# Nanobody substitutions against a DUF4385 protein

The binder, a nanobody, covered a largely helical surface of a DUF4385 domain-containing protein from leotiomyceta. There, lysines and arginines lay among hydrophobic side chains, beside a short loop. All structures and binding effects described here were computed, and none is an experimental observation.

Target sequence: MPKKKQANSPESTGYTFNPSDFPTPALSDEALRMSYRIARGEQGVLTFEPYKSILLPHWRFKTVPIAENSSSILYEAFTHYVKAGDLVGADMARKFIQMGMTRAKRYANHKGGKKYDRSARELEKEGGKRVELPKSEEHAGREEKLRASEVFRELWRRCTGDERYVELKAEFVAEQKRWDGGSKD

Starting binder: EVQLVESGGGLVQPGGSLRLSCAASGFDFEDYYMSWVRQAPGKGLEWIGRIQIDGFADYNPSLKSLVTISRDNSKNTLYLQMNSLRAEDTATYYCARESEESFFRDRPSFYNMDYWGQGTTVTVSS

The two are predicted to dock like this:
Amino acid sequence: MPKKKQANSPESTGYTFNPSDFPTPALSDEALRMSYRIARGEQGVLTFEPYKSILLPHWRFKTVPIAENSSSILYEAFTHYVKAGDLVGADMARKFIQMGMTRAKRYANHKGGKKYDRSARELEKEGGKRVELPKSEEHAGREEKLRASEVFRELWRRCTGDERYVELKAEFVAEQKRWDGGSKD
Amino acid sequence: EVQLVESGGGLVQPGGSLRLSCAASGFDFEDYYMSWVRQAPGKGLEWIGRIQIDGFADYNPSLKSLVTISRDNSKNTLYLQMNSLRAEDTATYYCARESEESFFRDRPSFYNMDYWGQGTTVTVSS
């Protein structure tokens, strides 16, 4: 998937966190809440509404100052969702932080973000093997991108280890198991 | 050099339990999703489950009640706990590293498993 321009969000470090920008629809909409899967990959996260549209405008990782601002806003959103008891919002915010971490590291290790000589889509069409391209140790901006990744990793660890988030996740998994079992009838 | 080495296989009685390990080296283990896959004699590959970088595990629905996957990032080790083993669980068990393409997808693909161990054999027999 090509990288999209993040429309409707200024490239600014001046954003002040506002809880009203981060609504909690999963708290009142059981069908929406139960449609969320914690195991979703990036494709699934980037299409899960309305949380994707709430969070995506705040997700950026190009430079260390940008990553610091983005991760801070997403972490405050995470904390807001945890306090509200909205596991879906909290997990989505945590996943955006994780994506900042993994994407910045990928770009630090590979010029232009390309790791393999063939895409997974090419392999699915053609079969065969892919070969990992050599890591670029000398391309422009490598150290900056590694630092940007570490900015996200610090907050990602806080989210993942947050005691209330862990409790909410366990409650959500139990609720979803009952929801899924009820639908078998 | 990326290396994955499975261990813990062997002969076990029906109803028994086994814990398999996969020792990883040559890469930043904590940054990769990992999978367990098995192949019974004369059969194709069967995906058992995966574990994400945060420890969240997904399982093949047909095996979910029998298996638990965990990881210890401080030891670069992946684990597969198997319980209530049956004769049909006789197979070679592989650990595999998932490429970063796994971050994009909701479901695993064998083509996204870029490195595999040599396997460890489990035989369930009375």
């Amino acid at each position: 998937m090509p990288k999209k321009k993040q429309a409707n969000s200024p490239e600014s470090t001046g954003y002040t966190f506002n809880p009203s920008d981060f609504p909690t629809p999963a708290l009142s909409d059981e069908a929406l809440r139960m449609s969320y899967r914690i195991a979703r990959g990036e494709q699934g996260v980037l299409t899960f509404e309305p949380y994707k549209s709430i969070l995506l405008p705040h997700w950026r990782f190009k430079t260390v100052p940008i990553a610091e601002n983005s991760s801070s806003i997403l972490y405050e959103a995470f904390t807001h969702y945890v306090k509200a008891g909205d596991l879906v919002g909290a997990d989505m915010a945590r996943k955006f932080i994780q994506m900042g971490m993994t994407r910045a590291k990928r770009y630090a290790n590979h010029k232009g973000g390309k790791k393999y000589d063939r895409s997974a889509r090419e392999l699915e069409k053609e079969g065969g093997k892919r070969v990992e391209l050599p890591k670029s140790e000398e391309h422009a901006g490598r150290e900056e991108k590694l630092r940007a990744s570490e900015v996200f990793r610090e907050l990602w660890r806080r989210c993942t280890g947050d005691e209330r988030y862990v409790e909410l996740k366990a409650e959500f998994v139990a609720e979803q198991k009952r929801w899924d079992g009820g639908s078998k009838d | 050099e990326v290396q994955l080495v499975e261990s813990g296989g062997g002969l076990v009685q029906p109803g028994g339990s086994l814990r398999l390990s996969c020792a990883a080296s040559g890469f930043d283990f904590e940054d990769y999703y990992m999978s367990w896959v098995r192949q019974a004699p004369g059969k194709g590959l069967e995906w058992i489950g995966r574990i994400q970088i945060d420890g969240f595990a997904d399982y093949n629905p047909s095996l979910k009640s029998l298996v638990t996957i965990s990881r210890d990032n401080s030891k670069n080790t992946l684990y597969l706990q198997m319980n209530s083993l049956r004769a049909e669980d006789t197979a070679t068990y592989y650990c595999a590293r998932e490429s970063e393409e796994s971050f994009f997808r909701d479901r695993p693909s064998f083509y996204n498993m870029d490195y595999w161990g040599q396997g460890t054999t489990v035989t369930v027999s009375s």

Numbering is sequential along each chain and follows no antibody scheme. Each design was made from, and compared with, the template: the best design up to that point.

## 1. D106Y and D114W

Together, D106Y and D114W appeared highly detrimental to predicted binding. In the binder's CDR3, D106 had hydrogen-bonded to the backbone of target G41, and D114 to target Y116. The variant could not be placed reliably. Bulky rings may have disrupted those bonds, but neither substitution was tested alone.

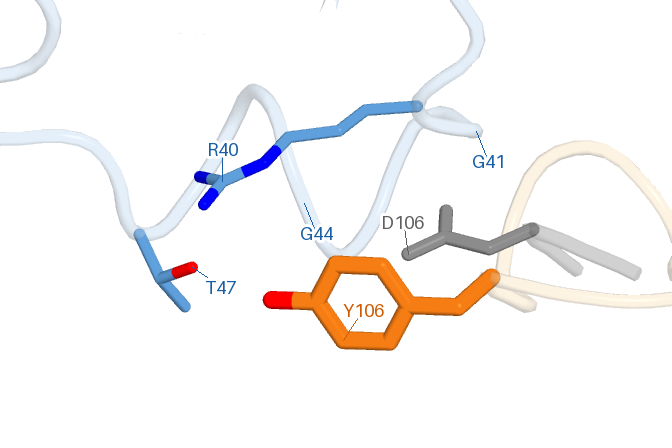
D106Y near target R40, G41, G44 and T47, with the old side chain gray, the new one orange and target residues blue. Each close-up shows one of several predicted models, with close polar atoms joined by dashes; some don't hold up in repeat predictions, and the text doesn't count them.

## 2. Q52W and F56M

The variant carrying Q52W and F56M lost much of its predicted affinity. In CDR2, binder Q52 had hydrogen-bonded to the backbone of target A39, while F56 rested against target I38, A39 and K169. No dependable pose emerged, and either change could have been responsible.

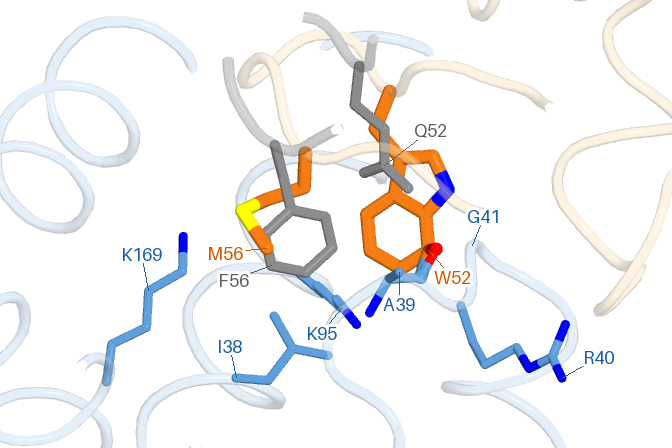
Q52W and F56M with target I38, A39, K95 and K169.

## 3. D28E and F104W

With D28E and F104W in place, the binder was predicted to outbind the template, and replaced it. Binder position 28 traded its salt bridge with target K105 for packing. W104 kept phenylalanine's contact with target E42 and backbone bond to Q43, adding packing against Q43 and L46 and further hydrogen bonding to Q43. Elsewhere, binder D58 met target A39, and binder F103 left target T102. The larger ring plausibly helped, though its contribution was not isolated.

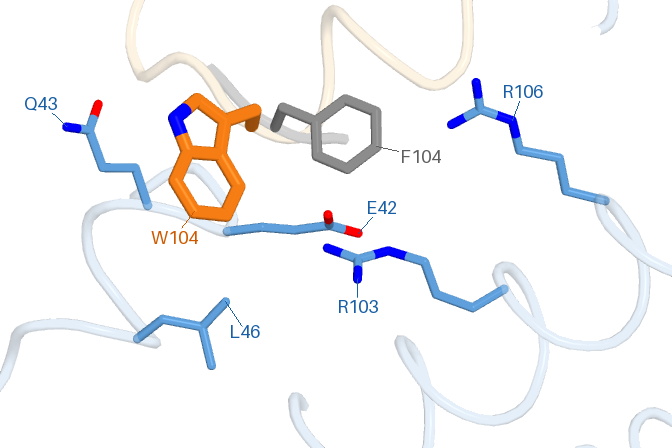
F104W beside target E42, Q43 and L46.

## 4. W104H

W104H probably impaired binding, according to the prediction, so tryptophan stayed. Histidine still lay against target E42 and Q43 and kept the backbone bond to Q43, but lost L46 and the additional bond to Q43. A new salt bridge from binder D106 to target R40 apparently did not compensate.

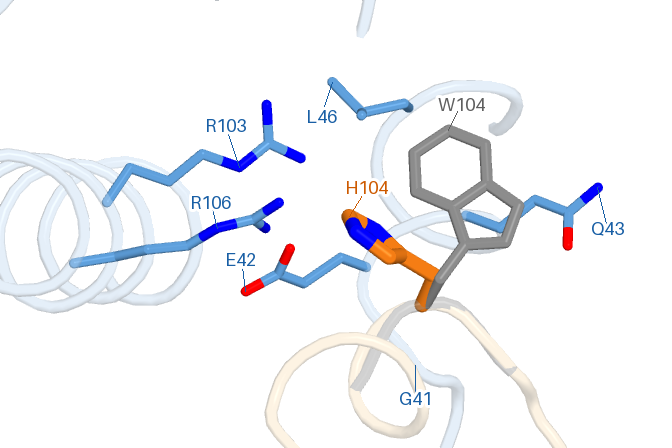
W104H beside target E42, Q43 and L46.

## 5. Y111V

Note: Y111V was expected to strengthen the complex, and it entered the template. Binder Y111 had leaned on target L123 and E124, whereas valine made no persistent target contact. The contacts did not explain the gain.

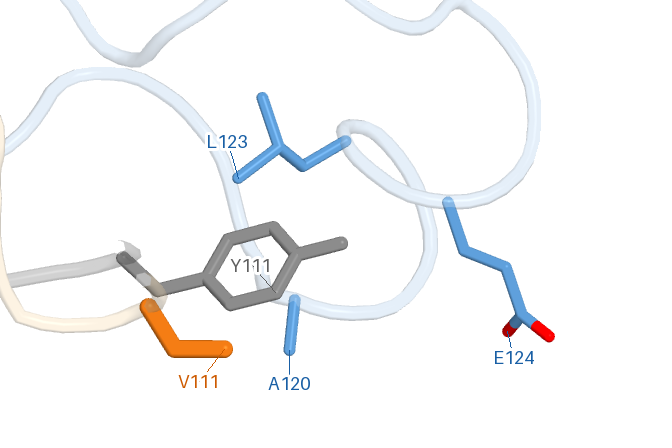
Y111V with target A120, L123 and E124.

## 6. Y115V

Relative to the template, Y115V left the modelled interaction about as strong, and was not kept. Binder Y115 had only grazed target E132, and valine held no lasting contact. Binder R97 lost its salt bridge to target E132, and binder D114 its packing against target Y116, suggesting that these contacts mattered little.

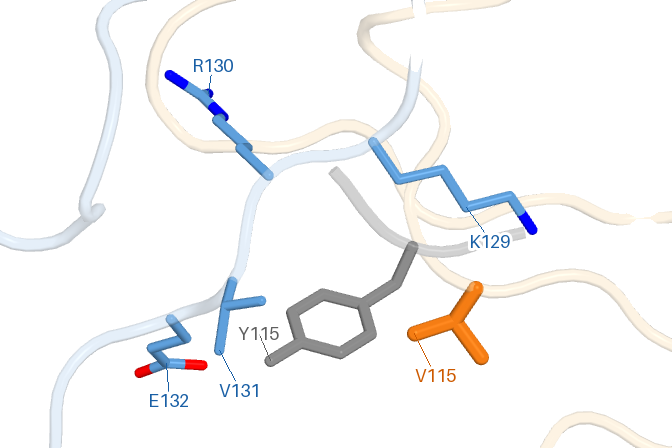
Y115V with target K129, R130, V131 and E132.

## 7. D54Y

D54Y appeared very damaging to computed binding. Binder D54 had formed salt bridges with target R94 and K169, which a neutral tyrosine could not replace. The variant's placement was uncertain, so lost charge and added bulk both remained possible causes.

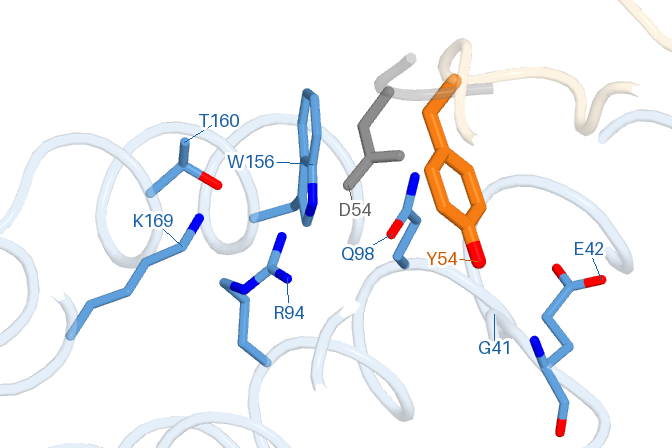
D54Y among target R94, W156, T160 and K169.

## 8. Q52I

The Q52I variant suffered a large loss of predicted affinity and had no trustworthy pose. Isoleucine's side chain cannot reproduce glutamine's hydrogen bond to the backbone of target A39. A need for a suitably shaped polar group would also fit design 2.

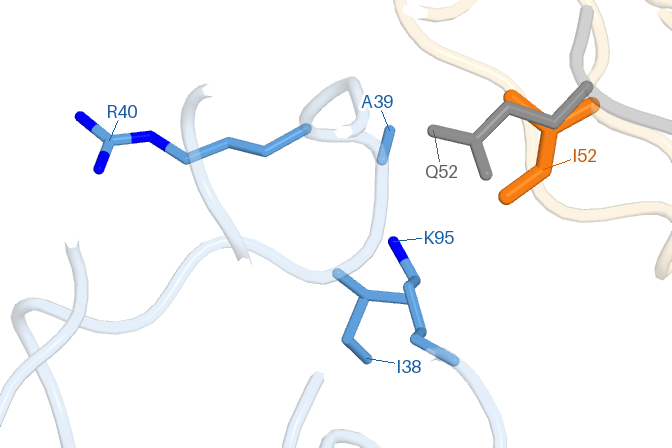
Q52I near target I38, A39, R40 and K95.

## 9. D31Q

With D31Q in place, the binder was predicted to fall far short of the template. In CDR1, D31 had paired with target K105 and R153, and the glutamine variant yielded no reliable complex. A longer, neutral side chain seemed a poor match for this basic patch.

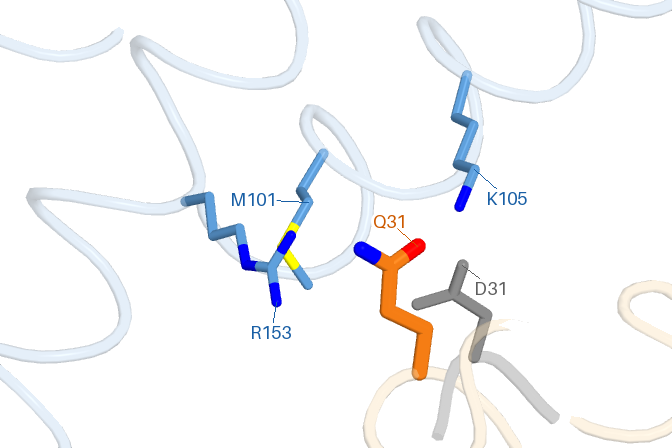
D31Q with target M101, K105 and R153.

## 10. W104H and Y115E

W104H with Y115E probably impaired binding severely, as modelled. Binder W104 had engaged target E42, Q43 and L46, while Y115 merely brushed target E132. The variant's pose was unresolved. W104H alone had cost less on an earlier template, so Y115E may have added to the damage.

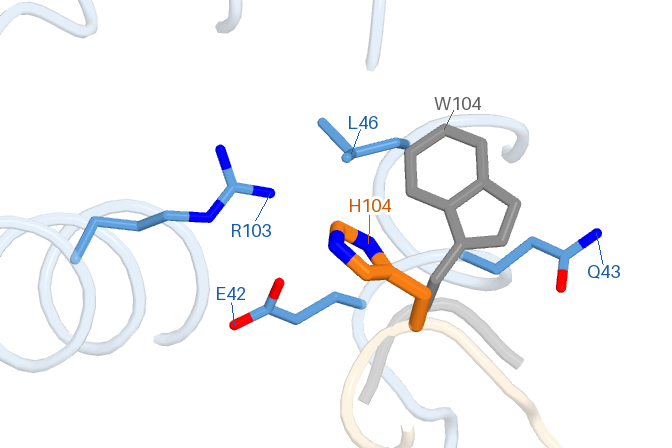
W104H near target E42, Q43, L46 and R103.

## 11. W104Q

Note: W104Q was expected to weaken the complex. Glutamine retained the backbone bond to target Q43 but gave up tryptophan's other hydrogen bonds and its packing against target E42, Q43 and L46. As with histidine, the smaller side chain seemed unable to cover this surface.

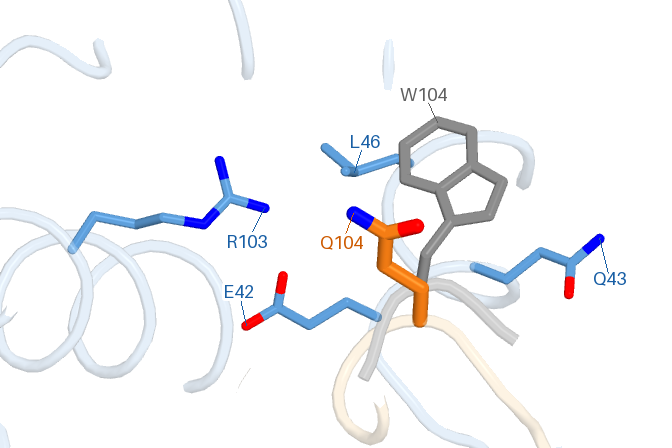
W104Q near target E42, Q43, L46 and R103.

## 12. Y33D and F56M

Relative to the template, Y33D and F56M made the computed interaction much weaker. Binder Y33 had hydrogen-bonded to target Q98, and F56 had covered target I38, A39 and K169. No convincing pose remained. As in design 2, the effect of F56M could not be separated from its partner's.

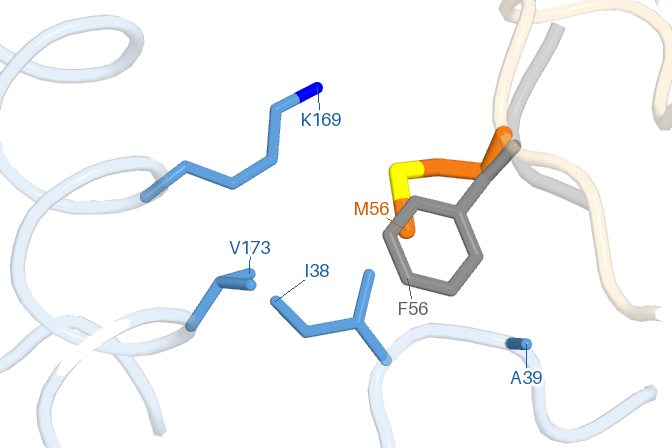
F56M with target I38, A39, K169 and V173.

## 13. I53L

I53L appeared highly beneficial to predicted binding and was carried into the template. Leucine sat against target Q98 and W156, as isoleucine had, while binder F56 lost contact with target K169. Moving the side chain's branch outward may have improved the fit, although the contacts alone did not account for so large a gain.

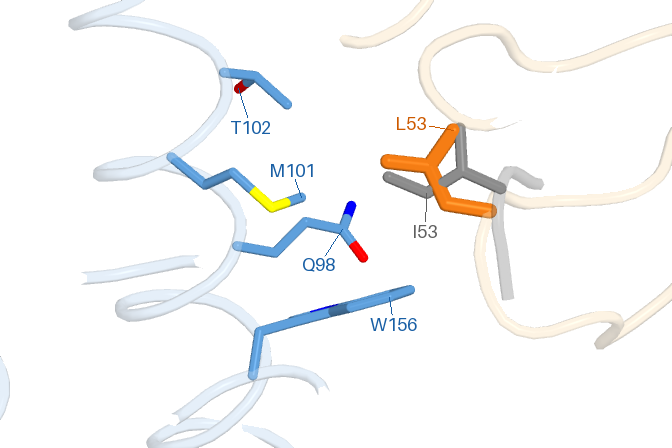
I53L among target Q98, M101, T102 and W156.

## 14. D54I

The D54I variant lost a great deal of modelled affinity. Isoleucine packed against target R94, W156 and T160, but aspartate's salt bridges to R94 and K169 were gone, as was the bond from binder Y33 to target Q98. Together with D54Y, this suggested that hydrophobic contact could not stand in for charge here.

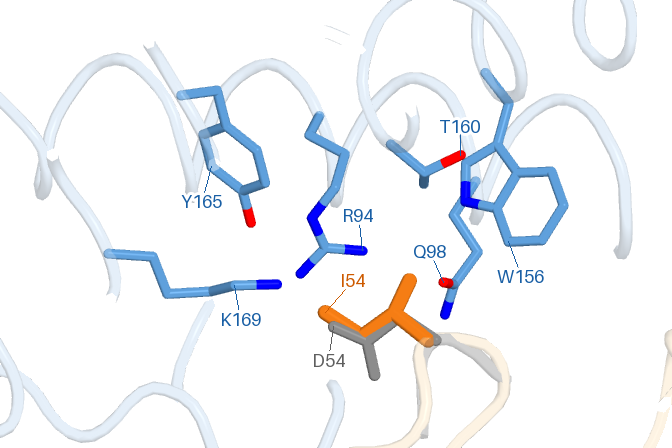
D54I near target R94, W156, T160 and K169, with the old binder laid onto the new pose.

## 15. L53N

With L53N in place, the binder was predicted to underperform the template by a wide margin. Asparagine touched target W156 but no longer Q98, and the pose shifted. Binder E28 and E100 lost salt bridges to target K105 and R106, respectively, and binder D54 left W156. Meanwhile, binder Q52 gained a bond to the backbone of target I38, and F56 regained target K169. Position 53 seemed to need a nonpolar side chain to seat the binder.

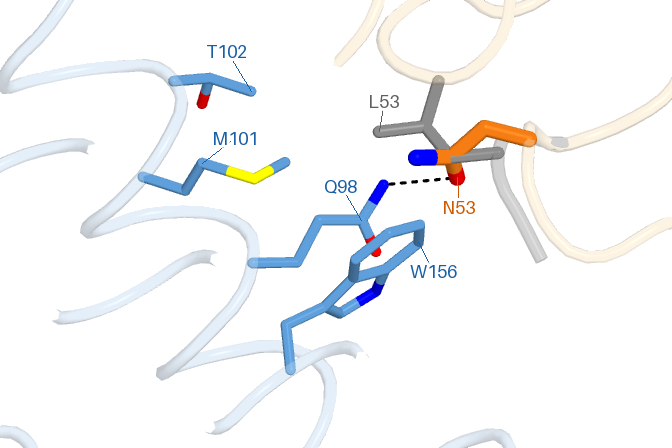
L53N among target Q98, M101, T102 and W156.

## 16. E100D

E100D probably made little difference to computed binding, and the template kept glutamate. Either acid packed against target R106 and formed a salt bridge with it, so the shorter reach seemed sufficient. Binder F56 also regained contact with target K169.

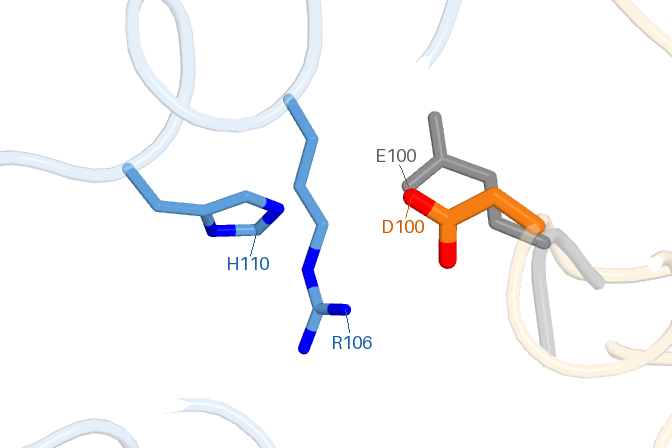
E100D with target R106 and H110.

## 17. Y33R and R105S

Note: Y33R with R105S was expected to weaken the complex greatly. Binder R33 lost tyrosine's bond to target Q98 and only skimmed A39, while binder position 105 stayed in marginal contact with target G41. Binder Q52 lost its bond to target A39, and L53 and E100 their packing against target Q98 and R106, although F56 recovered target K169. Y33R seemed the likelier cause but was not isolated.

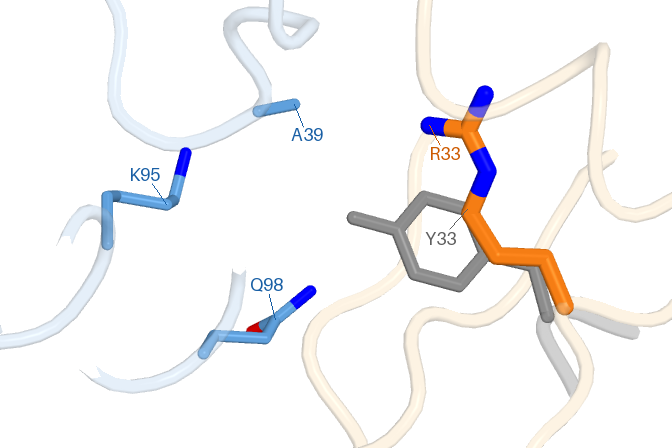
Y33R near target A39, K95 and Q98.

## 18. D58W and W104M

Relative to the template, D58W and W104M made the predicted interaction far weaker. Binder W58 lay against target A39, as aspartate had. M104 lost target L46, the backbone bond to E42 and the additional bond to Q43, while binder F56 regained target K169. This resembled the other replacements of W104, but D58W may also have contributed.

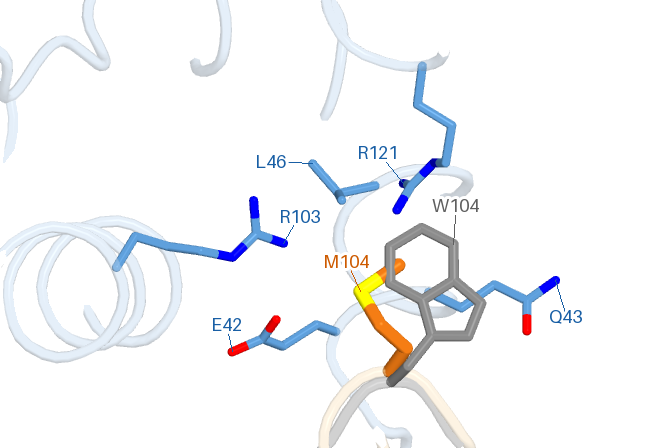
W104M beside target E42, Q43 and L46.

## The final design

The best design overall was design 13, carrying D28E, I53L, F104W and Y111V. It was predicted to bind far better than the start, with a confidently modelled interface.

Final binder: EVQLVESGGGLVQPGGSLRLSCAASGFEFEDYYMSWVRQAPGKGLEWIGRIQLDGFADYNPSLKSLVTISRDNSKNTLYLQMNSLRAEDTATYYCARESEESFWRDRPSFVNMDYWGQGTTVTVSS

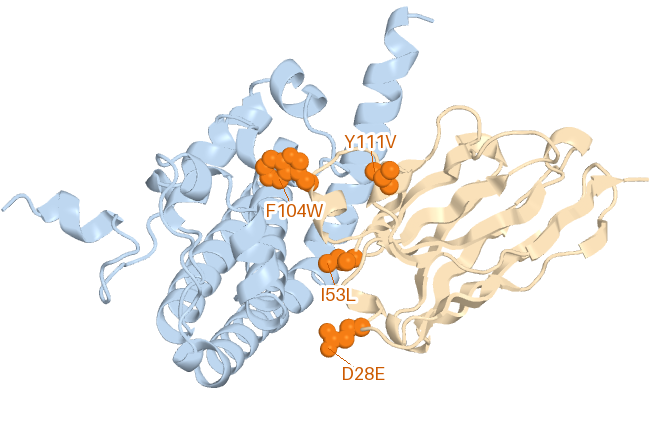
The whole final complex, with the target pale blue, the binder pale orange and side chains that differ from the start as orange spheres.

## What this target wants from a binder

The predictions favored acids facing the target's basic residues, especially binder D31 against target K105 and R153, and binder D54 against target R94 and K169. In the final complex, binder E28 and E30 also formed salt bridges with target K105 and R153, respectively. Either acid served at binder position 100, opposite target R106.

For packing, they favored leucine at binder position 53, against target Q98 and W156, and tryptophan at 104, spanning target E42, Q43 and L46. They also supported glutamine at 52, bonded to the target's loop backbone. Binder Y33, F56 and D106 looked worth keeping, though they were changed only in paired substitutions. Valine was preferred to tyrosine at 111 for no evident reason.

The changes to avoid, on these predictions, were neutralizing binder D31 or D54, making position 52 hydrophobic or 53 polar, and shrinking W104.